Editing a nanobody against an Imm63 family immunity protein

Target, an Imm63 family immunity protein from Burkholderiaceae: MIEATAIQDQIYKLGNRAAIPKDLLLLRTVSVGDGTPHLELKNGEFHYVIAERGLEFSRRKTTDLDNFLYWFFEAICSRFSFEYELHHRIVGQDPRRIAFAKRIELMNLINPTWAAKAQDDISSILVSSPYNDDV

Starting nanobody (VHH): QVQLQESGGGLVEAGGSLRLSCLGSGLIYIIIVMGWFRQAPGKEREFVASIEQMSNFKNYADSVKGRFTISRDNAKNTVYLQMSSLKPEDTAVYYCAGILFSGGAVWGQGTQVTVSS

Co-folded model of the target and the binder:
Amino acid sequence: MIEATAIQDQIYKLGNRAAIPKDLLLLRTVSVGDGTPHLELKNGEFHYVIAERGLEFSRRKTTDLDNFLYWFFEAICSRFSFEYELHHRIVGQDPRRIAFAKRIELMNLINPTWAAKAQDDISSILVSSPYNDDV
Amino acid sequence: QVQLQESGGGLVEAGGSLRLSCLGSGLIYIIIVMGWFRQAPGKEREFVASIEQMSNFKNYADSVKGRFTISRDNAKNTVYLQMSSLKPEDTAVYYCAGILFSGGAVWGQGTQVTVSS
């Protein structure tokens, strides 16, 4: 079983490829209570857990470290991309256009295979929720 | 500034069905997971179901699996909870909530569901 410190070291290496500040790459192993996702290592499984003030909202499980790291970085890249959009906002344009493009750019720097997965997820979102520039 | 508002609650007979809606307004795309919770009088708020924004991954409490279905209509900025085979034990105020990328949760005001025996 891999230890949390080894996972943290991998996260620092991968995040550095996209120049993500180290303080945003901290792997939490206990709930902070504010909805920040955290890792629980149980019986050879990686649990990706979202909880707020003691209330669990979501728990994903995988035996594959690559899947867990994808979830971890997808969340960070999404947060960065929406922050990026806020500073580059185009009035009358769906903010997801800039945010989604930025997410794929960051994921490509980190892991091109994950960028392909993220593109598939975005395509699925756009099928049910096409861009809307009526703003 | 994200706001959530529930609707669709009411009185229903045991075995019946209701659909709850959670309408989001404001910057709703910064929500990472949307969930439904419920609270009966004198009891603690408990998890019912959730749906993640980016993956459509869904979670259900054991007590509602097979009876309740969570879904999302992104065009209407609405998350639904379809409740079937309702039991008196499902009587509660139902709240929708979302976890923000920035941390913390936003909660709706709640909608009453009452299941008569």
């Amino acid at each position: 079983m891999i230890e949390a410190t080894a996972i943290q070291d991998q996260i620092y290496k991968l995040g550095n490829r996209a120049a993500i500040p180290k303080d945003l790459l901290l792997l939490r192993t206990v709930s902070v209570g504010d909805g920040t996702p955290h890792l629980e290592l149980k019986n050879g499984e990686f649990h990706y857990v979202i909880a707020e003030r003691g209330l669990e909202f979501s728990r994903r499980k995988t035996t594959d470290l690559d899947n867990f790291l994808y979830w971890f970085f997808e969340a960070i890249c999404s947060r960065f991309s929406f922050e990026y959009e806020l500073h580059h906002r185009i009035v009358g344009q769906d903010p997801r256009r800039i945010a989604f493009a930025k997410r794929i750019e960051l994921m490509n720097l980190i892991n091109p295979t994950w960028a392909a997965k993220a593109q598939d997820d975005i395509s699925s979102i756009l099928v049910s929720s096409p861009y809307n520039d009526d703003v | 500034q994200v706001q959530l508002q529930e609707s669709g609650g009411g009185l229903v007979e045991a075995g019946g069905s209701l659909r709850l809606s959670c309408l989001g307004s404001g910057l709703i795309y910064i929500i990472i997971v949307m969930g439904w919770f419920r609270q009966a009088p004198g009891k603690e708020r408990e998890f019912v179901a959730s749906i993640e924004q980016m993956s459509n991954f869904k979670n259900y409490a054991d007590s509602v699996k097979g009876r309740f279905t969570i879904s999302r209509d992104n065009a209407k900025n609405t998350v639904y909870l379809q409740m079937s085979s309702l039991k008196p034990e499902d009587t509660a105020v139902y709240y929708c909530a979302g976890i923000l990328f920035s941390g913390g949760a936003v909660w709706g005001q709640g909608t009453q569901v009452t299941v008569s025996s």

The site spanned a strand surface carrying target I50, E52 and L55 through R60, neighbouring helices carrying E74, S78, R79, F82 and R103, and a loop at D34 and G35. The binder's CDR2 lay along target residues 57 to 60, its CDR1 and CDR3 reached both strands and helices, and its framework helped cover target L55 and F57. Numbering is sequential along each chain, with no antibody scheme applied.

All structures and binding effects here were computed, and would need experiments to confirm them.

Design 1. According to the structural model, V33L+N59E+F101Y left binding about where it had been. Binder L33 reached target S58, and binder E59 added a hydrogen bond to the backbone of target R59. However, binder Y101 kept only target R79, giving up S78 and F82, and binder E52 lost its hydrogen bond to target S58. Gains and losses may have cancelled. The starting sequence remained the working design.

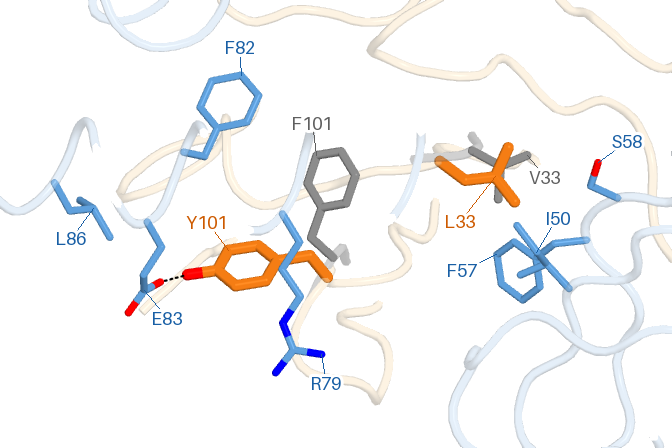
F101Y and V33L near target I50, F57, S58, R79 and F82, with old side chains gray, new ones orange and target residues blue. Throughout, dashed lines are the polar contacts of just the one model drawn; only those that persist from model to model count as bonds in the text.

Design 2. Of the two, the working design and V33H+F57L+A97G, the better predicted binder was the working design, by a wide margin. Binder H33 no longer met target F57, binder G97 hardly reached it, and binder L57 lost target R59. Stripping nonpolar cover from the target's F57 ring was a plausible cause, though the edits were not separated.

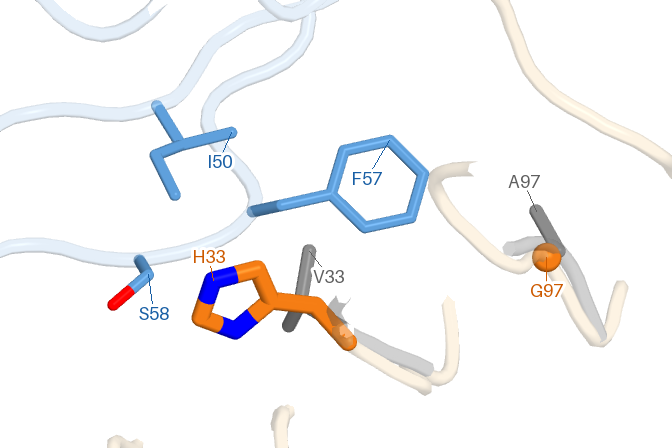
V33H and A97G beside target I50, F57 and S58.

Design 3. My read on the prediction for I99L+G103L: probably a loss in affinity. Binder L99 met the same target residues as isoleucine had (G35, I50, E52 and F57), while L103 found no lasting partner and binder F101 slipped off target S78. The contacts explained little, though a change of branching or the loss of a flexible glycine may have disturbed CDR3. The pair was dropped.

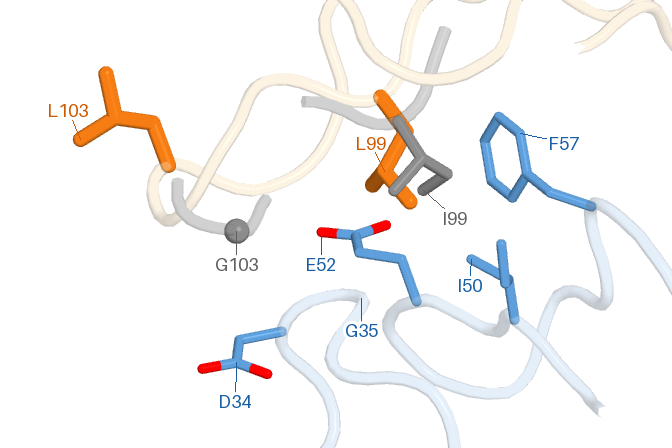
I99L and G103L with target D34, G35, I50, E52 and F57.

Design 4. The modeled complex suggested that Q53M+M54L tightened binding relative to the working design. In CDR2, binder M53 grazed target I125, where glutamine had made no consistent contact. Binder L54 kept target E74 and traded R103 and I125 for S78. Nonpolar side chains may suit this helical surface, but neither edit could be credited alone. This became the working design.

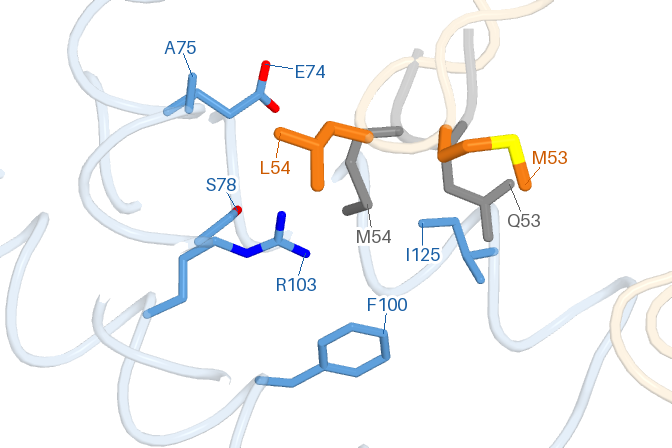
Q53M and M54L among target E74, S78, R103 and I125.

Design 5. Y29R+N59Y+G104D was predicted to be affinity-lowering. Binder R29 formed a salt bridge with target E85, but lost R96 and sat near the positive R89. Binder Y59 gave up asparagine's hydrogen bonds to target S58 and the R59 backbone, and binder D104 lost glycine's backbone bond to target D34. These costs apparently outweighed the new ion pair, and nothing was kept.

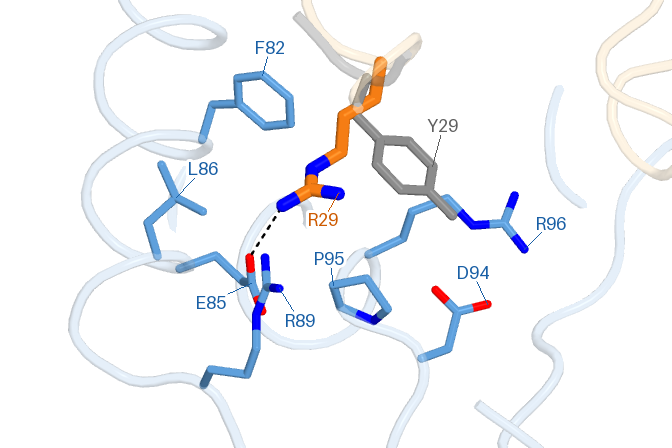
Y29R with target F82, E85, R89, P95 and R96.

Design 6. The model said S55W weakened the interface. Binder S55 had hydrogen-bonded to target R60. Tryptophan lay against target R60, Y70, W71 and E74, but no longer made that bond. I inferred that a small polar partner for the arginine was worth more here than a broad aromatic surface. Serine stayed.

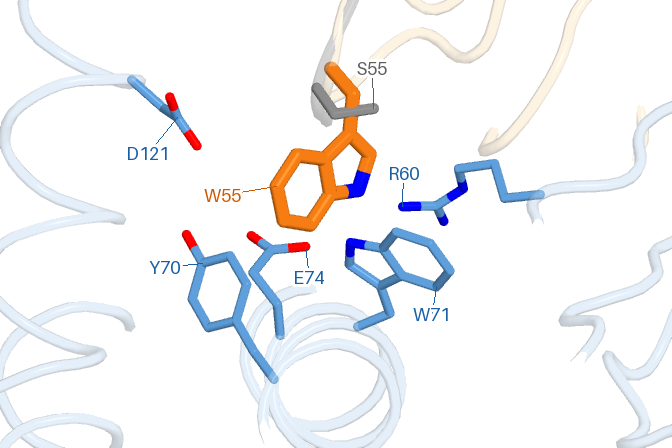
S55W beside target R60, Y70, W71 and E74.

Design 7. According to the structural model, Y29L+S50D sharply decreased binding. The binder could not be placed reliably, so there were no new contacts to read. Previously, binder Y29 had rested on target F82, P95 and R96, and binder S50 had hydrogen-bonded to the backbone of target F57. Losing the ring or burying a carboxylate could each have done harm. Both edits were discarded.

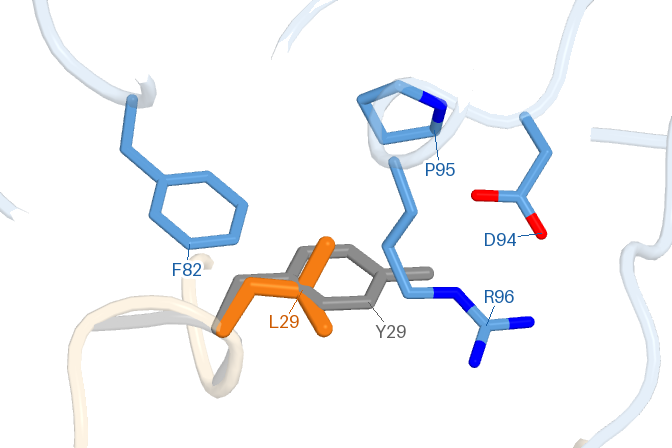
Y29L with target F82, P95 and R96.

Design 8. Between the working design and I32N+F57W+G104K, the prediction favored neither. Binder W57 stayed against target R60 and added a hydrogen bond to the R59 backbone. Binder N32 only brushed target P37 and I50, and binder K104 lost the backbone bond to target D34. Elsewhere, binder I30 gained target F82 and binder F101 gained target A75, while binder L54 lost target S78. The exchanges seemed to balance, and the working design stood.

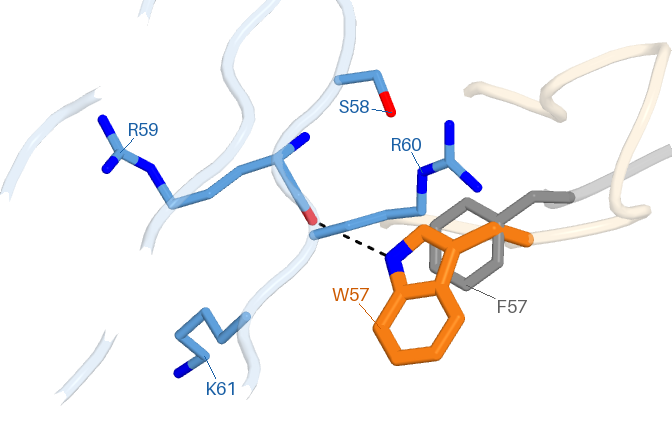
F57W alongside target S58, R59 and R60.

Design 9. My read on I32H, from the model: probably a gain in affinity. In CDR1, histidine rested against target I50 just as isoleucine had. Binder I30 picked up target F82, and binder F101 picked up target A75. The ring may have helped seat the loops, but design 8 had gained those same contacts with no net benefit, so they were at best a partial explanation. H32 entered the working design.

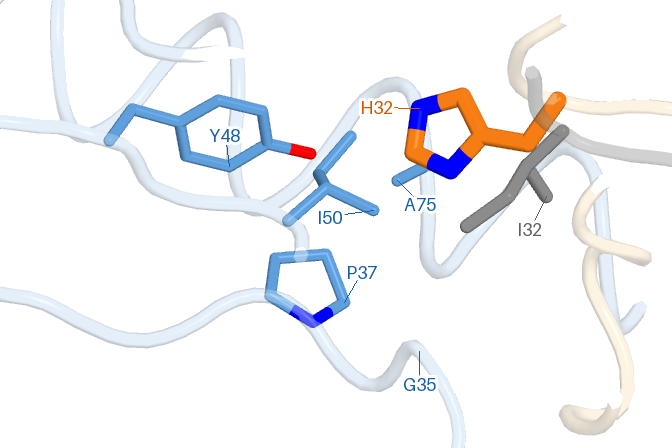
I32H near target G35, P37, Y48, I50 and A75.

Design 10. The modeled complex suggested that E52Q+N59R+I99Q loosened binding greatly. Binder Q52 hydrogen-bonded to target S58 and R60, but could not preserve the salt bridge with R60. Binder R59 paired with target E56, yet lost asparagine's hydrogen bonds and approached the target's own positive R59. Binder Q99 bonded to the backbone of target G35 while placing an amide against nonpolar I50 and F57. Any of these costs could have contributed, and all three edits were dropped.

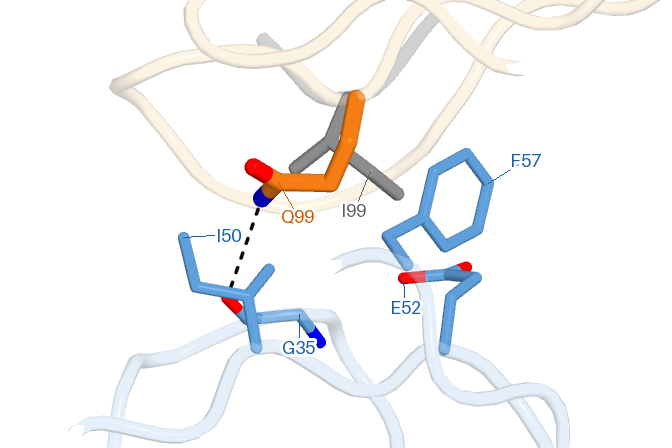
I99Q with target G35, I50, E52 and F57.

Design 11. L54D came out of the calculation as affinity-lowering. Binder L54 had lain against target E74, and aspartate stayed there, putting two negative charges close together. Repulsion, along with the loss of nonpolar surface, was the likely reason. The working design kept leucine.

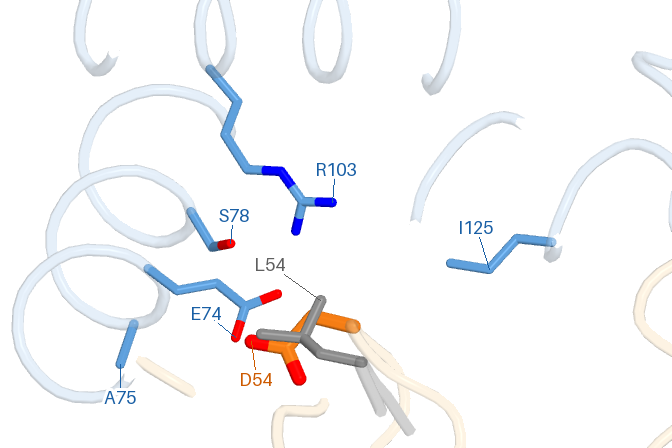
L54D near target E74, S78, R103 and I125.

Design 12. The model said L54M+I99V+F101Y strengthened the interface. The restored binder M54 left target E74 and reached F100, R103, I122 and I125, a largely hydrophobic patch suited to a long, flexible side chain. Binder V99 kept target G35, I50 and F57 but no longer touched the acidic E52. Binder Y101 retained target A75, S78, R79 and F82, a broader seat than it had in design 1. Methionine's reach was an appealing explanation, though not an isolated one. All three edits joined the working design.

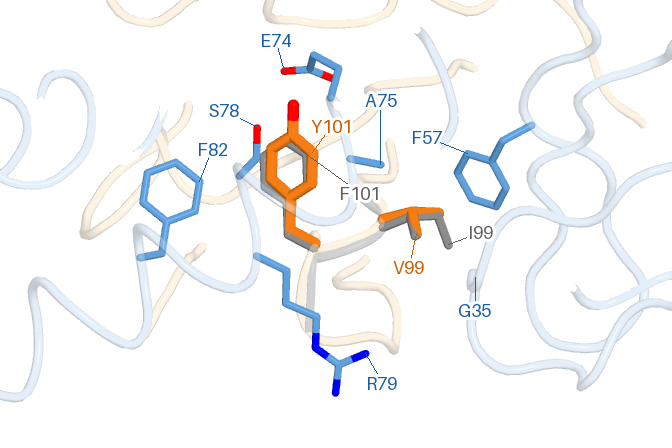
F101Y and I99V with target G35, F57, A75, S78, R79 and F82.

Design 13. According to the structural model, A105K decreased binding. Alanine in CDR3 had sat against target E52. Lysine made a salt bridge with it but also came near target R53, and binder W107 lost target F57. Repulsion or added bulk probably cost more than the ion pair returned. Alanine was retained.

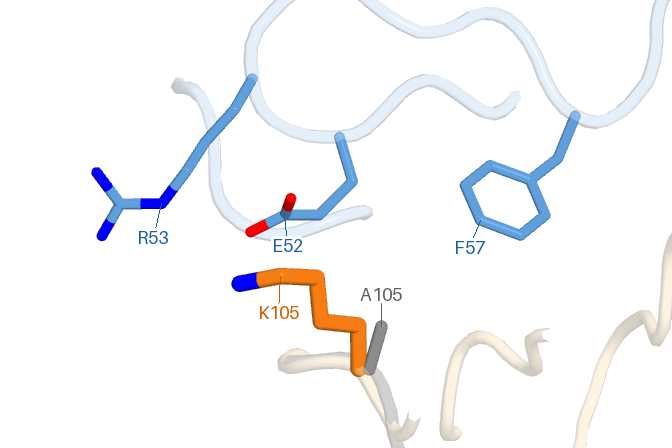
A105K beside target E52, R53 and F57.

Design 14. Of the two, the working design and G35R+S55T+G104N, the working design was expected to bind far better. The variant gave no dependable complex. Binder G35 had just grazed target F57, binder S55 had bonded to target R60, and binder G104 to the backbone of target D34. Arginine may have been too large for the space beside target F57, but that remained a guess. None was carried forward.

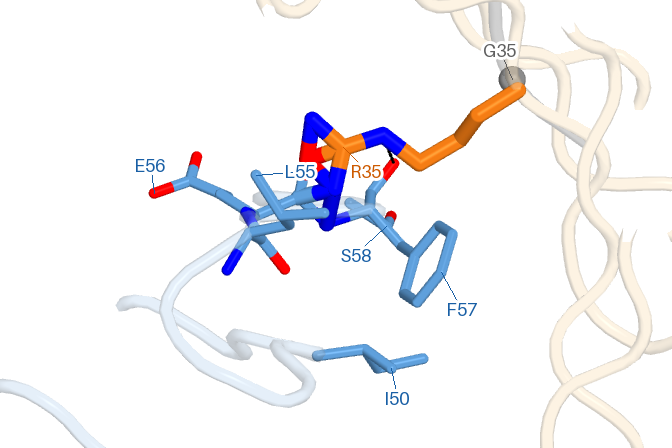
G35R with target I50, L55, F57 and S58.

Design 15. My read on the computed result for H32T+A105S: probably a large loss in affinity. Binder T32 scarcely reached target I50, and binder Y101 lost target A75, undoing a contact that had arrived with H32. Binder S105 added a hydrogen bond to target E52 without rescuing the design. Losing histidine fitted design 9 as a cause, but serine could have shared the blame. The working design was unchanged.

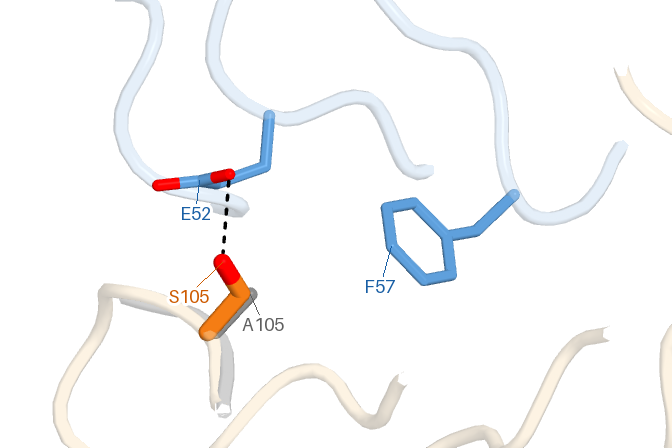
A105S next to target E52 and F57.

Design 16. The modeled complex suggested that G35A did not appreciably change binding. The added methyl group rested on target F57, but binder W107 lost that ring and binder E52 lost its packing against target S58. One contact seemed to replace others, and glycine stayed.

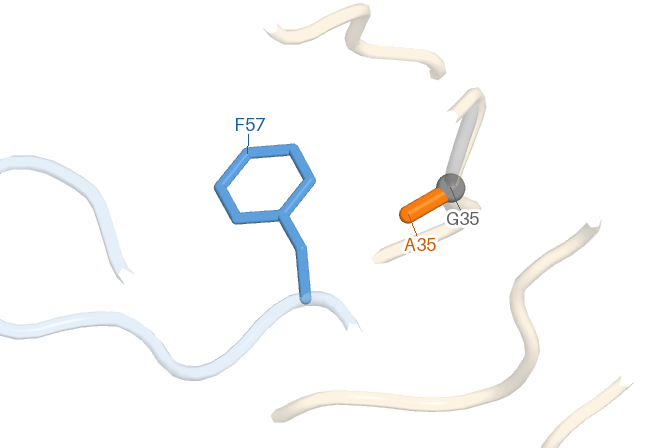
G35A against target F57.

The best design overall was design 12: QVQLQESGGGLVEAGGSLRLSCLGSGLIYIIHVMGWFRQAPGKEREFVASIEMMSNFKNYADSVKGRFTISRDNAKNTVYLQMSSLKPEDTAVYYCAGVLYSGGAVWGQGTQVTVSS

It differed from the start by I32H+Q53M+I99V+F101Y, with position 54 back at methionine. It was predicted to bind far better than the start, and its interface was modeled with confidence.

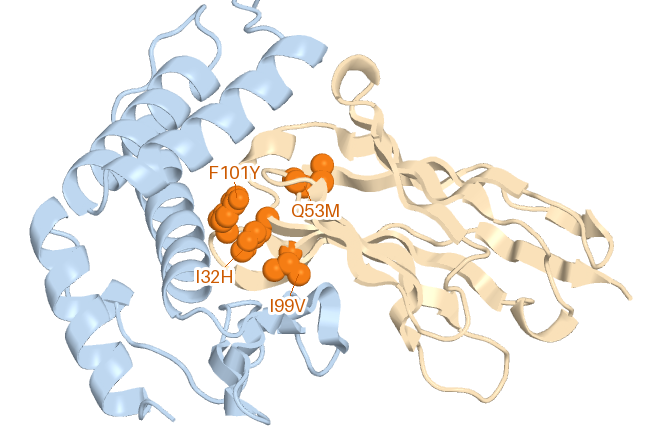
The whole final complex, with the target pale blue, the binder pale orange and side chains that differ from the start as orange spheres.

Taken together, the predictions favored nonpolar cover over target I50, L55 and F57, supplied by binder V33, F37, F47, A97, V99 and W107. They preferred histidine to isoleucine at binder 32, beside target I50. Along the target strand from F57 to R60, the best design kept polar partners: binder S50, S55 and N59 for hydrogen bonds, and E52 for the salt bridge to target R60. On the helices, the predictions favored aromatic rings at binder 29 and 101 around target F82, and a nonpolar residue at binder 54, with methionine reaching target F100, I122 and I125. Many of these preferences rested on combined edits or unedited contacts.

The clearest things to avoid, in the models, were an acid at binder 54 near target E74, tryptophan in place of the hydrogen-bonding S55, and lysine at binder 105 near target R53. Every new salt bridge came with a like charge nearby, and none of those designs improved predicted binding.